Engineer: The target is the flagellar protein FliS from Planctomycetota: MEPLKQYQRRKFDSGLTRIEILLKLYDRLIGDLEMCRDAQREKNDSLLVKHQLDTHKAMTAILSGLRPEENEIAFNIARLLHFIMQKIDQDDYEPAIKIANSIQSGFRQIADQAIEMEHNGEIEPLPMTDSYESVG

The starting nanobody, numbered sequentially along its chain, is: DVQLQESGGGLVQAGGSLRLSCAASGSISSLFEVGWWRQAPGKEREFVARILSGGSTLLADSVKGRFTISIDSAENTLALQMNRLKPEDTAVYYCFAVKNNFYWGQGTQVTVSS

Predicted structure:
Amino acid sequence: MEPLKQYQRRKFDSGLTRIEILLKLYDRLIGDLEMCRDAQREKNDSLLVKHQLDTHKAMTAILSGLRPEENEIAFNIARLLHFIMQKIDQDDYEPAIKIANSIQSGFRQIADQAIEMEHNGEIEPLPMTDSYESVG
Amino acid sequence: DVQLQESGGGLVQAGGSLRLSCAASGSISSLFEVGWWRQAPGKEREFVARILSGGSTLLADSVKGRFTISIDSAENTLALQMNRLKPEDTAVYYCFAVKNNFYWGQGTQVTVSS
């Protein structure tokens, strides 16, 4: 069973803007992982190290917003992120990319469903959200 | 913030050895990545070696077989053992670390005379 379907249900009430922020963070993570993989394949050591910094920053941003002790879905996502971190620590980027894409796909389905419900008048549009940039 | 301090640089004849050390202000084992870059006069900074927190090491092709990178957890230091030094290894050597940002030491001069 995909843990993201259960996470999707519980996060519906959290608002669309949080999901959009998460999707953006996963876009960054996936892109950085792909750049690490490509730099490794090209044997460009300096570029690999640069992209590893970006990857670590993206992972840190995602992990800082997660509370795995609060529910089983957040716990399962935390386990997947830990696995991604282990693969990064081993310079093994393909499995990390695959898992990151799976997590993002689940969040995108949540965002699409919330947008559809908002357009149909099933929920009110979310209020304007002010947030400080947390990914550096 | 991570503060890094290099030591062990100096003048050495070609074929000789030096051991560089880098002390970190926090636990070095908690850093995602630690390693060394170098910059020769008039050239861009270039990668030398690094260790990831999971233990995976990477050395530049120009130093493989001659340099060894290691962490001494008890002393909380990163080391670079440099053997069979060549005049081309002459540079300022910088310790670097990755945590929430990219951190650099001040550098230590290594000069290899022919």

Analyst: All structures and binding effects here are predictions from computer-built interfaces, not measurements.

Engineer: The binder's Phe102, in CDR3, rests against target Val49 and Leu53. How does aspartate in place of Phe102 look for binding?

Analyst: Poor; predicted binding deteriorates sharply, and no reliable pose emerges. In this setting, the loop probably depends on the ring to cover those hydrophobic residues.

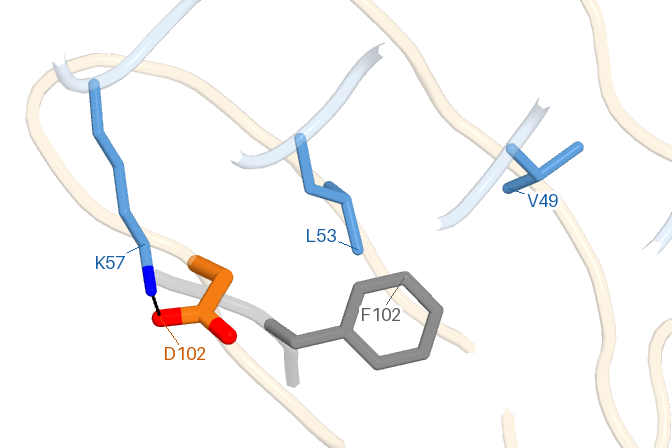
Aspartate in place of Phe102, with the old side chain gray, the new one orange, and target Val49, Leu53 and Lys57 blue. Here and below, any dashes link polar atoms that lie close in one sampled model; only those that persist from model to model count as bonds in the text.

Engineer: Ser56, in the binder's CDR2, touches target Gln90 and hydrogen-bonds to Asp91. Is the variant with lysine in place of Ser56 worth pursuing?

Analyst: No, it is predicted to bind far worse, with no trustworthy pose. Lysine might seem to suit the nearby acid, but a long side chain may not fit where serine does.

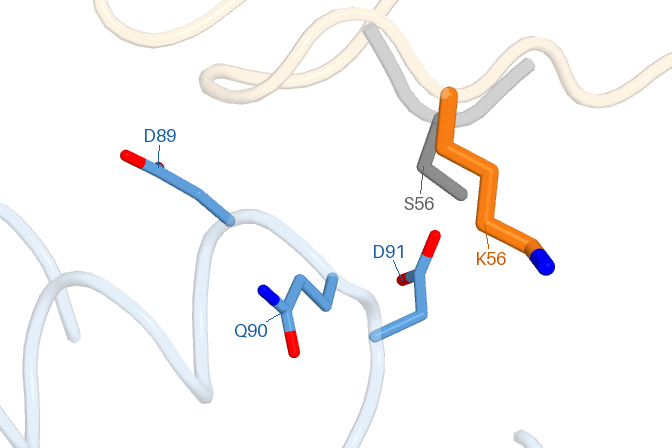
Lysine in place of Ser56, laid onto the earlier design's pose, with target Asp89, Gln90 and Asp91.

Engineer: The binder's Val98, in CDR3, contacts target Leu53 and His56. Tell me whether glycine in place of Val98 gains or loses affinity.

Analyst: It gains predicted affinity and becomes the current lead. Glycine only grazes Leu53, but binder Phe32 now reaches that residue. In CDR2, Gly54's backbone takes over from Ser53 in bonding to target Asp89. Removing bulk may let the binder settle differently against the helix.

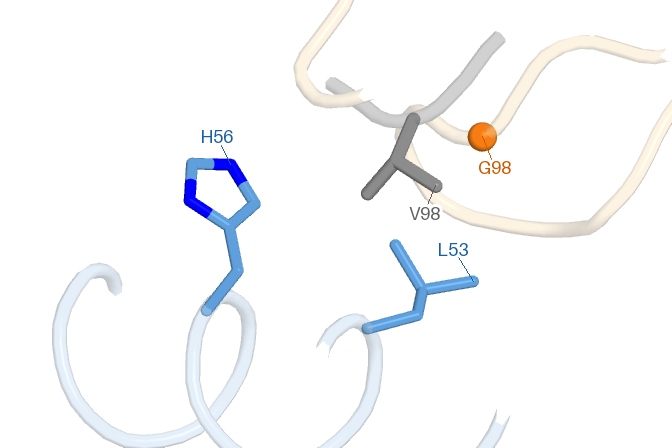
Glycine in place of Val98, with target Leu53 and His56.

Engineer: Glu33, in the binder's CDR1, only brushes target Val49, Gln52 and Leu53. How does methionine in place of Glu33 look?

Analyst: Promising: modelled binding improves, and this becomes the current lead. Methionine nestles against Val49. A flexible nonpolar chain likely suits this greasy patch better than a carboxylate.

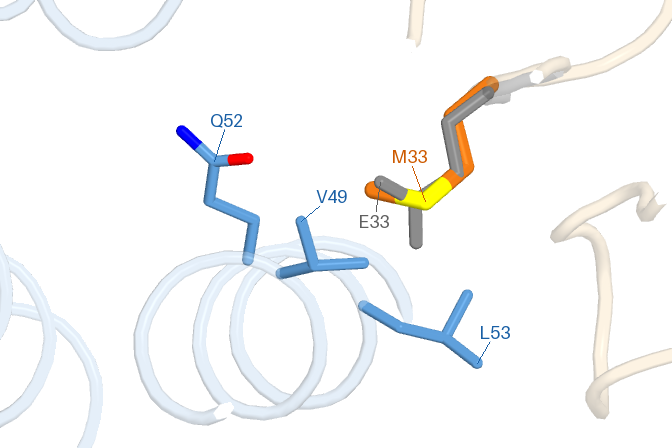
Methionine in place of Glu33, with target Val49, Gln52 and Leu53.

Engineer: The binder's Asn101, in CDR3, skims target Leu53. Is aspartate in place of Asn101 worth pursuing?

Analyst: Not for binding; the prediction is essentially unchanged, so asparagine stays. Aspartate makes the same faint contact, apparently finding no partner for its charge.

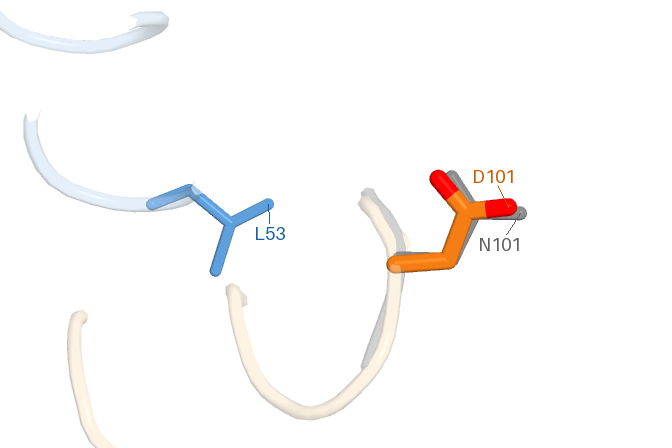
Aspartate in place of Asn101, with target Leu53.

Engineer: Next come serine in place of Lys99, serine in place of Asn100 and aspartate in place of Phe102, all in CDR3. Lys99 grazes target Leu53, His56 and Lys57, Asn100 grazes Lys57, and Phe102 lies against Val49, Lys50 and Leu53. Does this variant gain or lose affinity?

Analyst: It gains predicted affinity, and all three replacements enter the current lead. Asp102 forms a salt bridge with target Lys57, while the serines make only light contact. Binder Met33 extends to Leu53, Phe32 reaches Met85, and Trp37 shifts from Ser46 to Val49.

Aspartate fared badly alone in the starting design, so context matters. Perhaps Met33 now covers the hydrophobic patch, and losing Lys99 removes a positive charge near Lys57. No single replacement can take the credit.

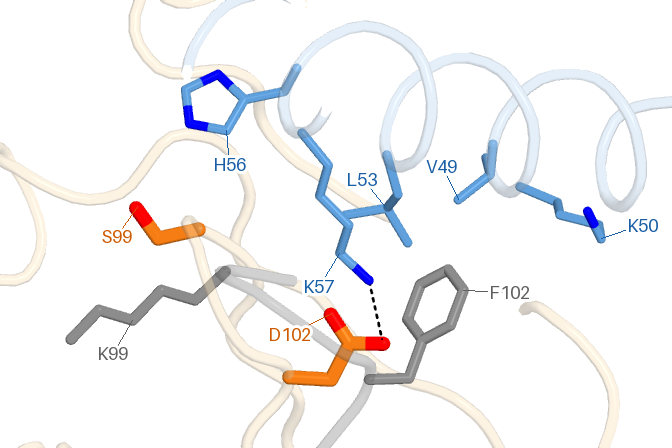
Aspartate in place of Phe102 and serine in place of Lys99, with target Val49, Lys50, Leu53, His56 and Lys57.

Engineer: The binder's Gly54 bonds through its backbone to target Asp89, Leu58 touches Asp45, and Asp102 pairs with Lys57. How do tyrosine in place of Gly54, isoleucine in place of Leu58 and glutamine in place of Asp102 look together?

Analyst: Poor; computed binding deteriorates greatly. Tyrosine keeps the backbone bond and lies against target Met85, Gln86 and Asp89, and isoleucine still meets Asp45. Glutamine loses the salt bridge and just brushes Leu53. That loss is a plausible cause, though either CDR2 replacement could contribute.

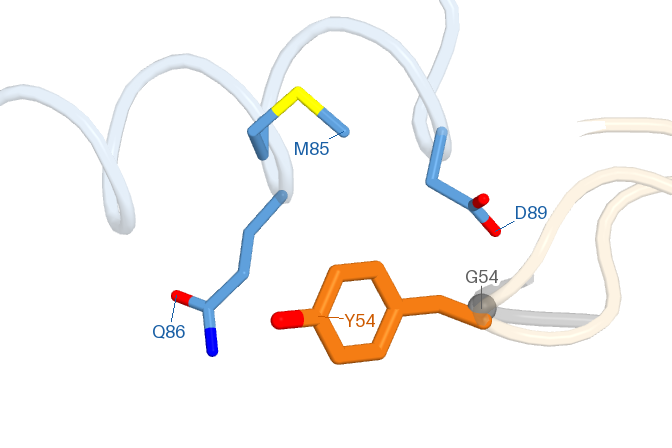
Tyrosine in place of Gly54, with target Met85, Gln86 and Asp89.

Engineer: The binder's Ser99 and Ser100 lightly touch target His56 and Lys57, Ser100 also skims Thr60, and Asp102 holds the salt bridge. Is a variant with lysine in place of Ser99, alanine in place of Ser100 and phenylalanine in place of Asp102 worth pursuing?

Analyst: No, it is expected to bind worse. Phenylalanine returns to target Val49 and Leu53, but the salt bridge goes, and binder Met33 and Phe96 lose Leu53. Lysine and alanine make only glancing contact. This suggests the more acidic loop suits the area around Lys57.

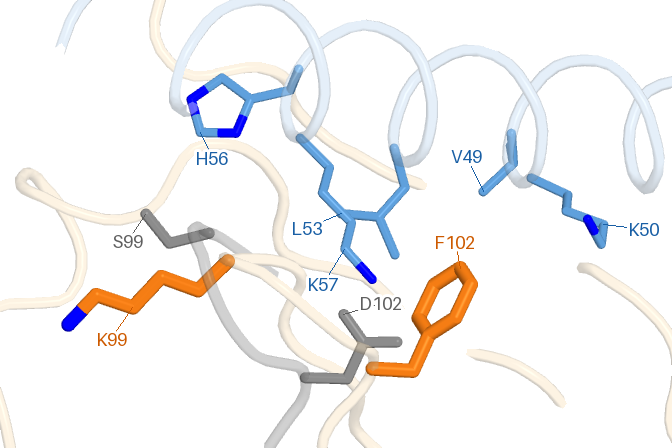
Phenylalanine in place of Asp102 and lysine in place of Ser99, with target Val49, Lys50, Leu53, His56 and Lys57.

Engineer: In the current lead, Ser56 sits against target Asp89 and hydrogen-bonds to it. Tell me whether glutamate in place of Ser56 gains or loses affinity.

Analyst: It loses predicted affinity. Glutamate touches target Gln90 and brings its negative charge close to Asp91. Binder Gly54 and Gly55 lose their backbone bonds to Asp89, although Ser53 gains a bond there. Repulsion may contribute, but lysine also fared poorly, so this turn probably prefers a small residue.

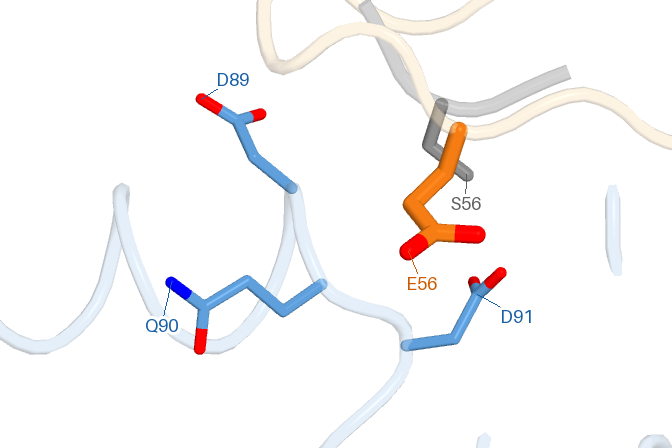
Glutamate in place of Ser56, with target Asp89, Gln90 and Asp91.

Engineer: The binder's Leu52, in CDR2, also leans on target Asp89. How does aspartate in place of Leu52 look?

Analyst: Poor; predicted binding falls steeply. Aspartate makes no lasting contact, the bonds from binder Gly54 and Gly55 to Asp89 disappear, and Phe32 loses target Met85. An acid beside Asp89 likely pushes the turn away.

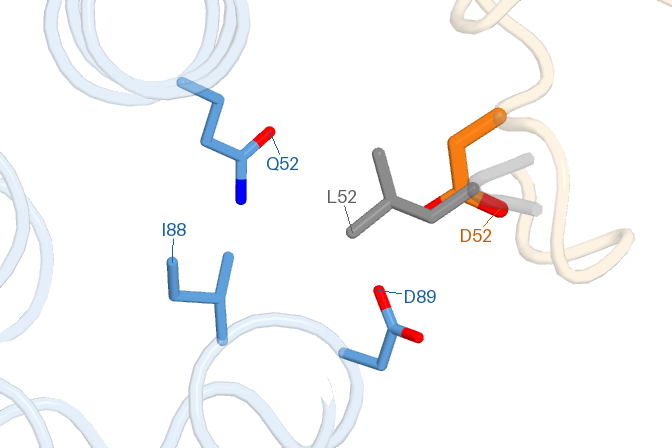
Aspartate in place of Leu52, with target Gln52, Ile88 and Asp89.

Engineer: Leu31, in the binder's CDR1, has no consistent contact with the target. Is phenylalanine in place of Leu31 worth pursuing?

Analyst: Not for binding; the prediction stays about level, and leucine remains. The ring finds no lasting contact either, which probably explains the indifference.

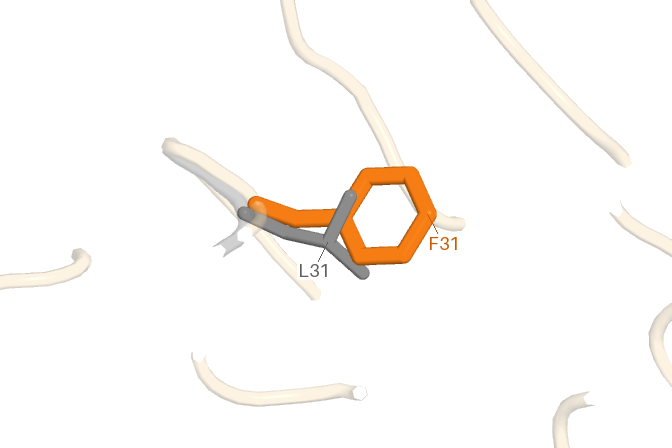
Phenylalanine in place of Leu31, with no target residue close enough to draw.

Engineer: The binder's Met33 spans target Val49 and Leu53. Does threonine in place of Met33 gain or lose affinity?

Analyst: It loses affinity in the prediction. Threonine keeps Leu53 but misses Val49, and binder Ser56 loses a backbone bond to Asp89. Threonine seems too short to cover the whole patch.

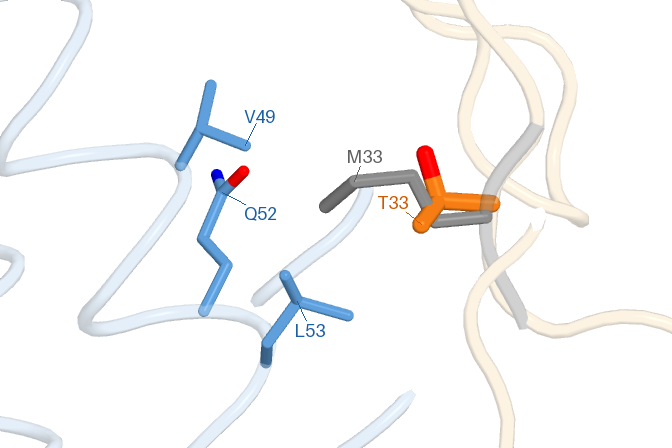
Threonine in place of Met33, with target Val49, Gln52 and Leu53.

Engineer: The binder's Ser99 only grazes target His56 and Lys57. How does glutamine in place of Ser99 look?

Analyst: Unremarkable, with modelled binding about the same, so serine stays. Glutamine brushes the same pair, suggesting room for either neutral polar residue.

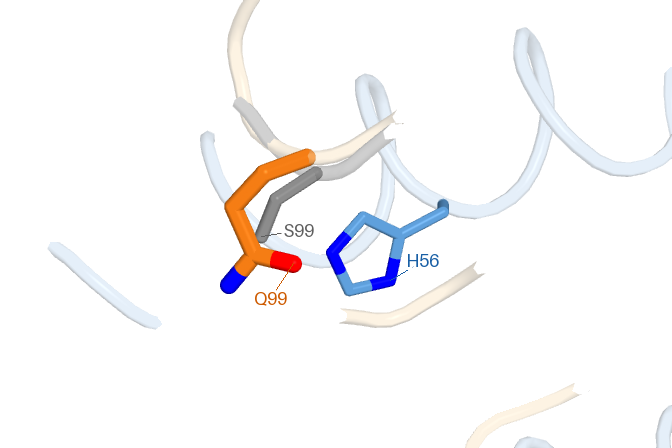
Glutamine in place of Ser99, with target His56.

Engineer: Leu58, in the binder's CDR2, rests against target Asp45. Is tyrosine in place of Leu58 worth pursuing?

Analyst: No, it is predicted to bind much worse. Tyrosine adds a hydrogen bond to Asp45 and a contact with target Leu48, while binder Gly55 loses its bond to Asp89. The ring may displace CDR2, but the contacts don't explain so large a drop.

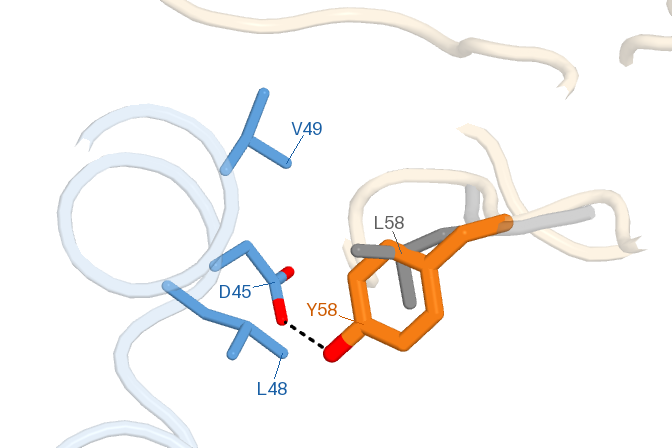
Tyrosine in place of Leu58, with target Asp45, Leu48 and Val49.

Engineer: Neighbouring Leu59 only skims target Asp45. Tell me whether methionine in place of Leu59 gains or loses affinity.

Analyst: Neither; computed affinity is roughly unchanged, and leucine is kept. Methionine skims Asp45 too, so this position appears peripheral.

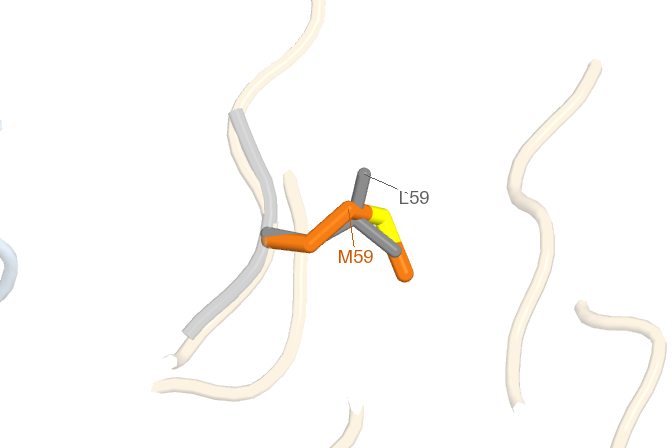
Methionine in place of Leu59, with no target residue close enough to draw.

Engineer: The binder's Phe32 contacts target Gln52, Leu53, His56 and Met85, Leu58 meets Asp45, and Ser99 brushes His56 and Lys57. How do threonine in place of Phe32, glycine in place of Leu58 and aspartate in place of Ser99 look together?

Analyst: Poor; predicted binding deteriorates severely. Threonine retains only Leu53 and His56, and glycine loses contact. Aspartate gains a backbone hydrogen bond with Lys57, but binder Gly54, Gly55 and Ser56 all lose their backbone bonds to Asp89. Shrinking two hydrophobic side chains probably loosens the fit, though the individual effects can't be separated.

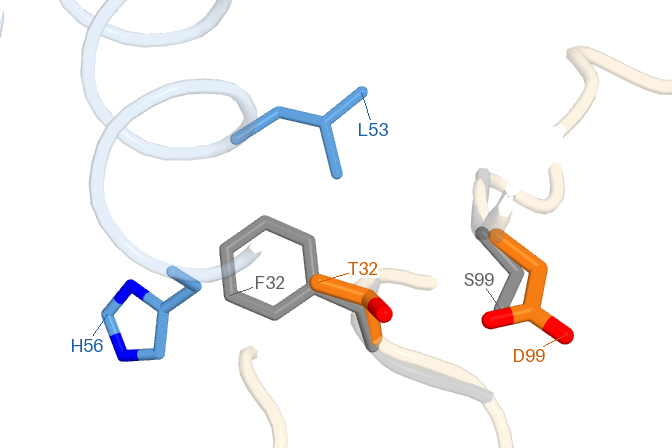
Threonine in place of Phe32 and aspartate in place of Ser99, with the old binder laid onto the new pose, and target Leu53 and His56.

Engineer: Which design comes out best overall?

Analyst: The current lead, carrying Met33, Gly98, Ser99, Ser100 and Asp102. It is predicted to bind far better than the start, with a confidently modelled interface: DVQLQESGGGLVQAGGSLRLSCAASGSISSLFMVGWWRQAPGKEREFVARILSGGSTLLADSVKGRFTISIDSAENTLALQMNRLKPEDTAVYYCFAGSSNDYWGQGTQVTVSS

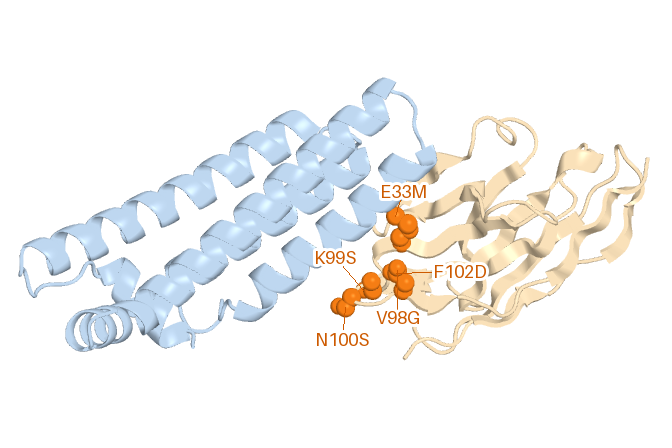
The whole final complex, with the target pale blue, the binder pale orange, and side chains that differ from the start as orange spheres.

Engineer: What does this target want from a binder?

Analyst: The predictions favor nonpolar cover over the target's helical Val49 and Leu53. Binder Met33 spans both, Phe32 reaches from Leu53 to Met85, and Trp37, Phe47 and Phe96 add aromatic support. Around target Asp89, they favor a compact, hydrogen-bonding turn of Gly54, Gly55 and Ser56, flanked by Leu52 and Leu58. In CDR3, they favor glycine at 98 and an aspartate at 102 paired with target Lys57, but that acid is favored only alongside the other retained replacements.

Binder positions 31, 59, 99 and 101 tolerate the single replacements tried. The predictions argue against an acid at 52, long charged residues at 56, tyrosine at 58 and a short side chain at 33, and they show that extra contacts alone don't make a better design.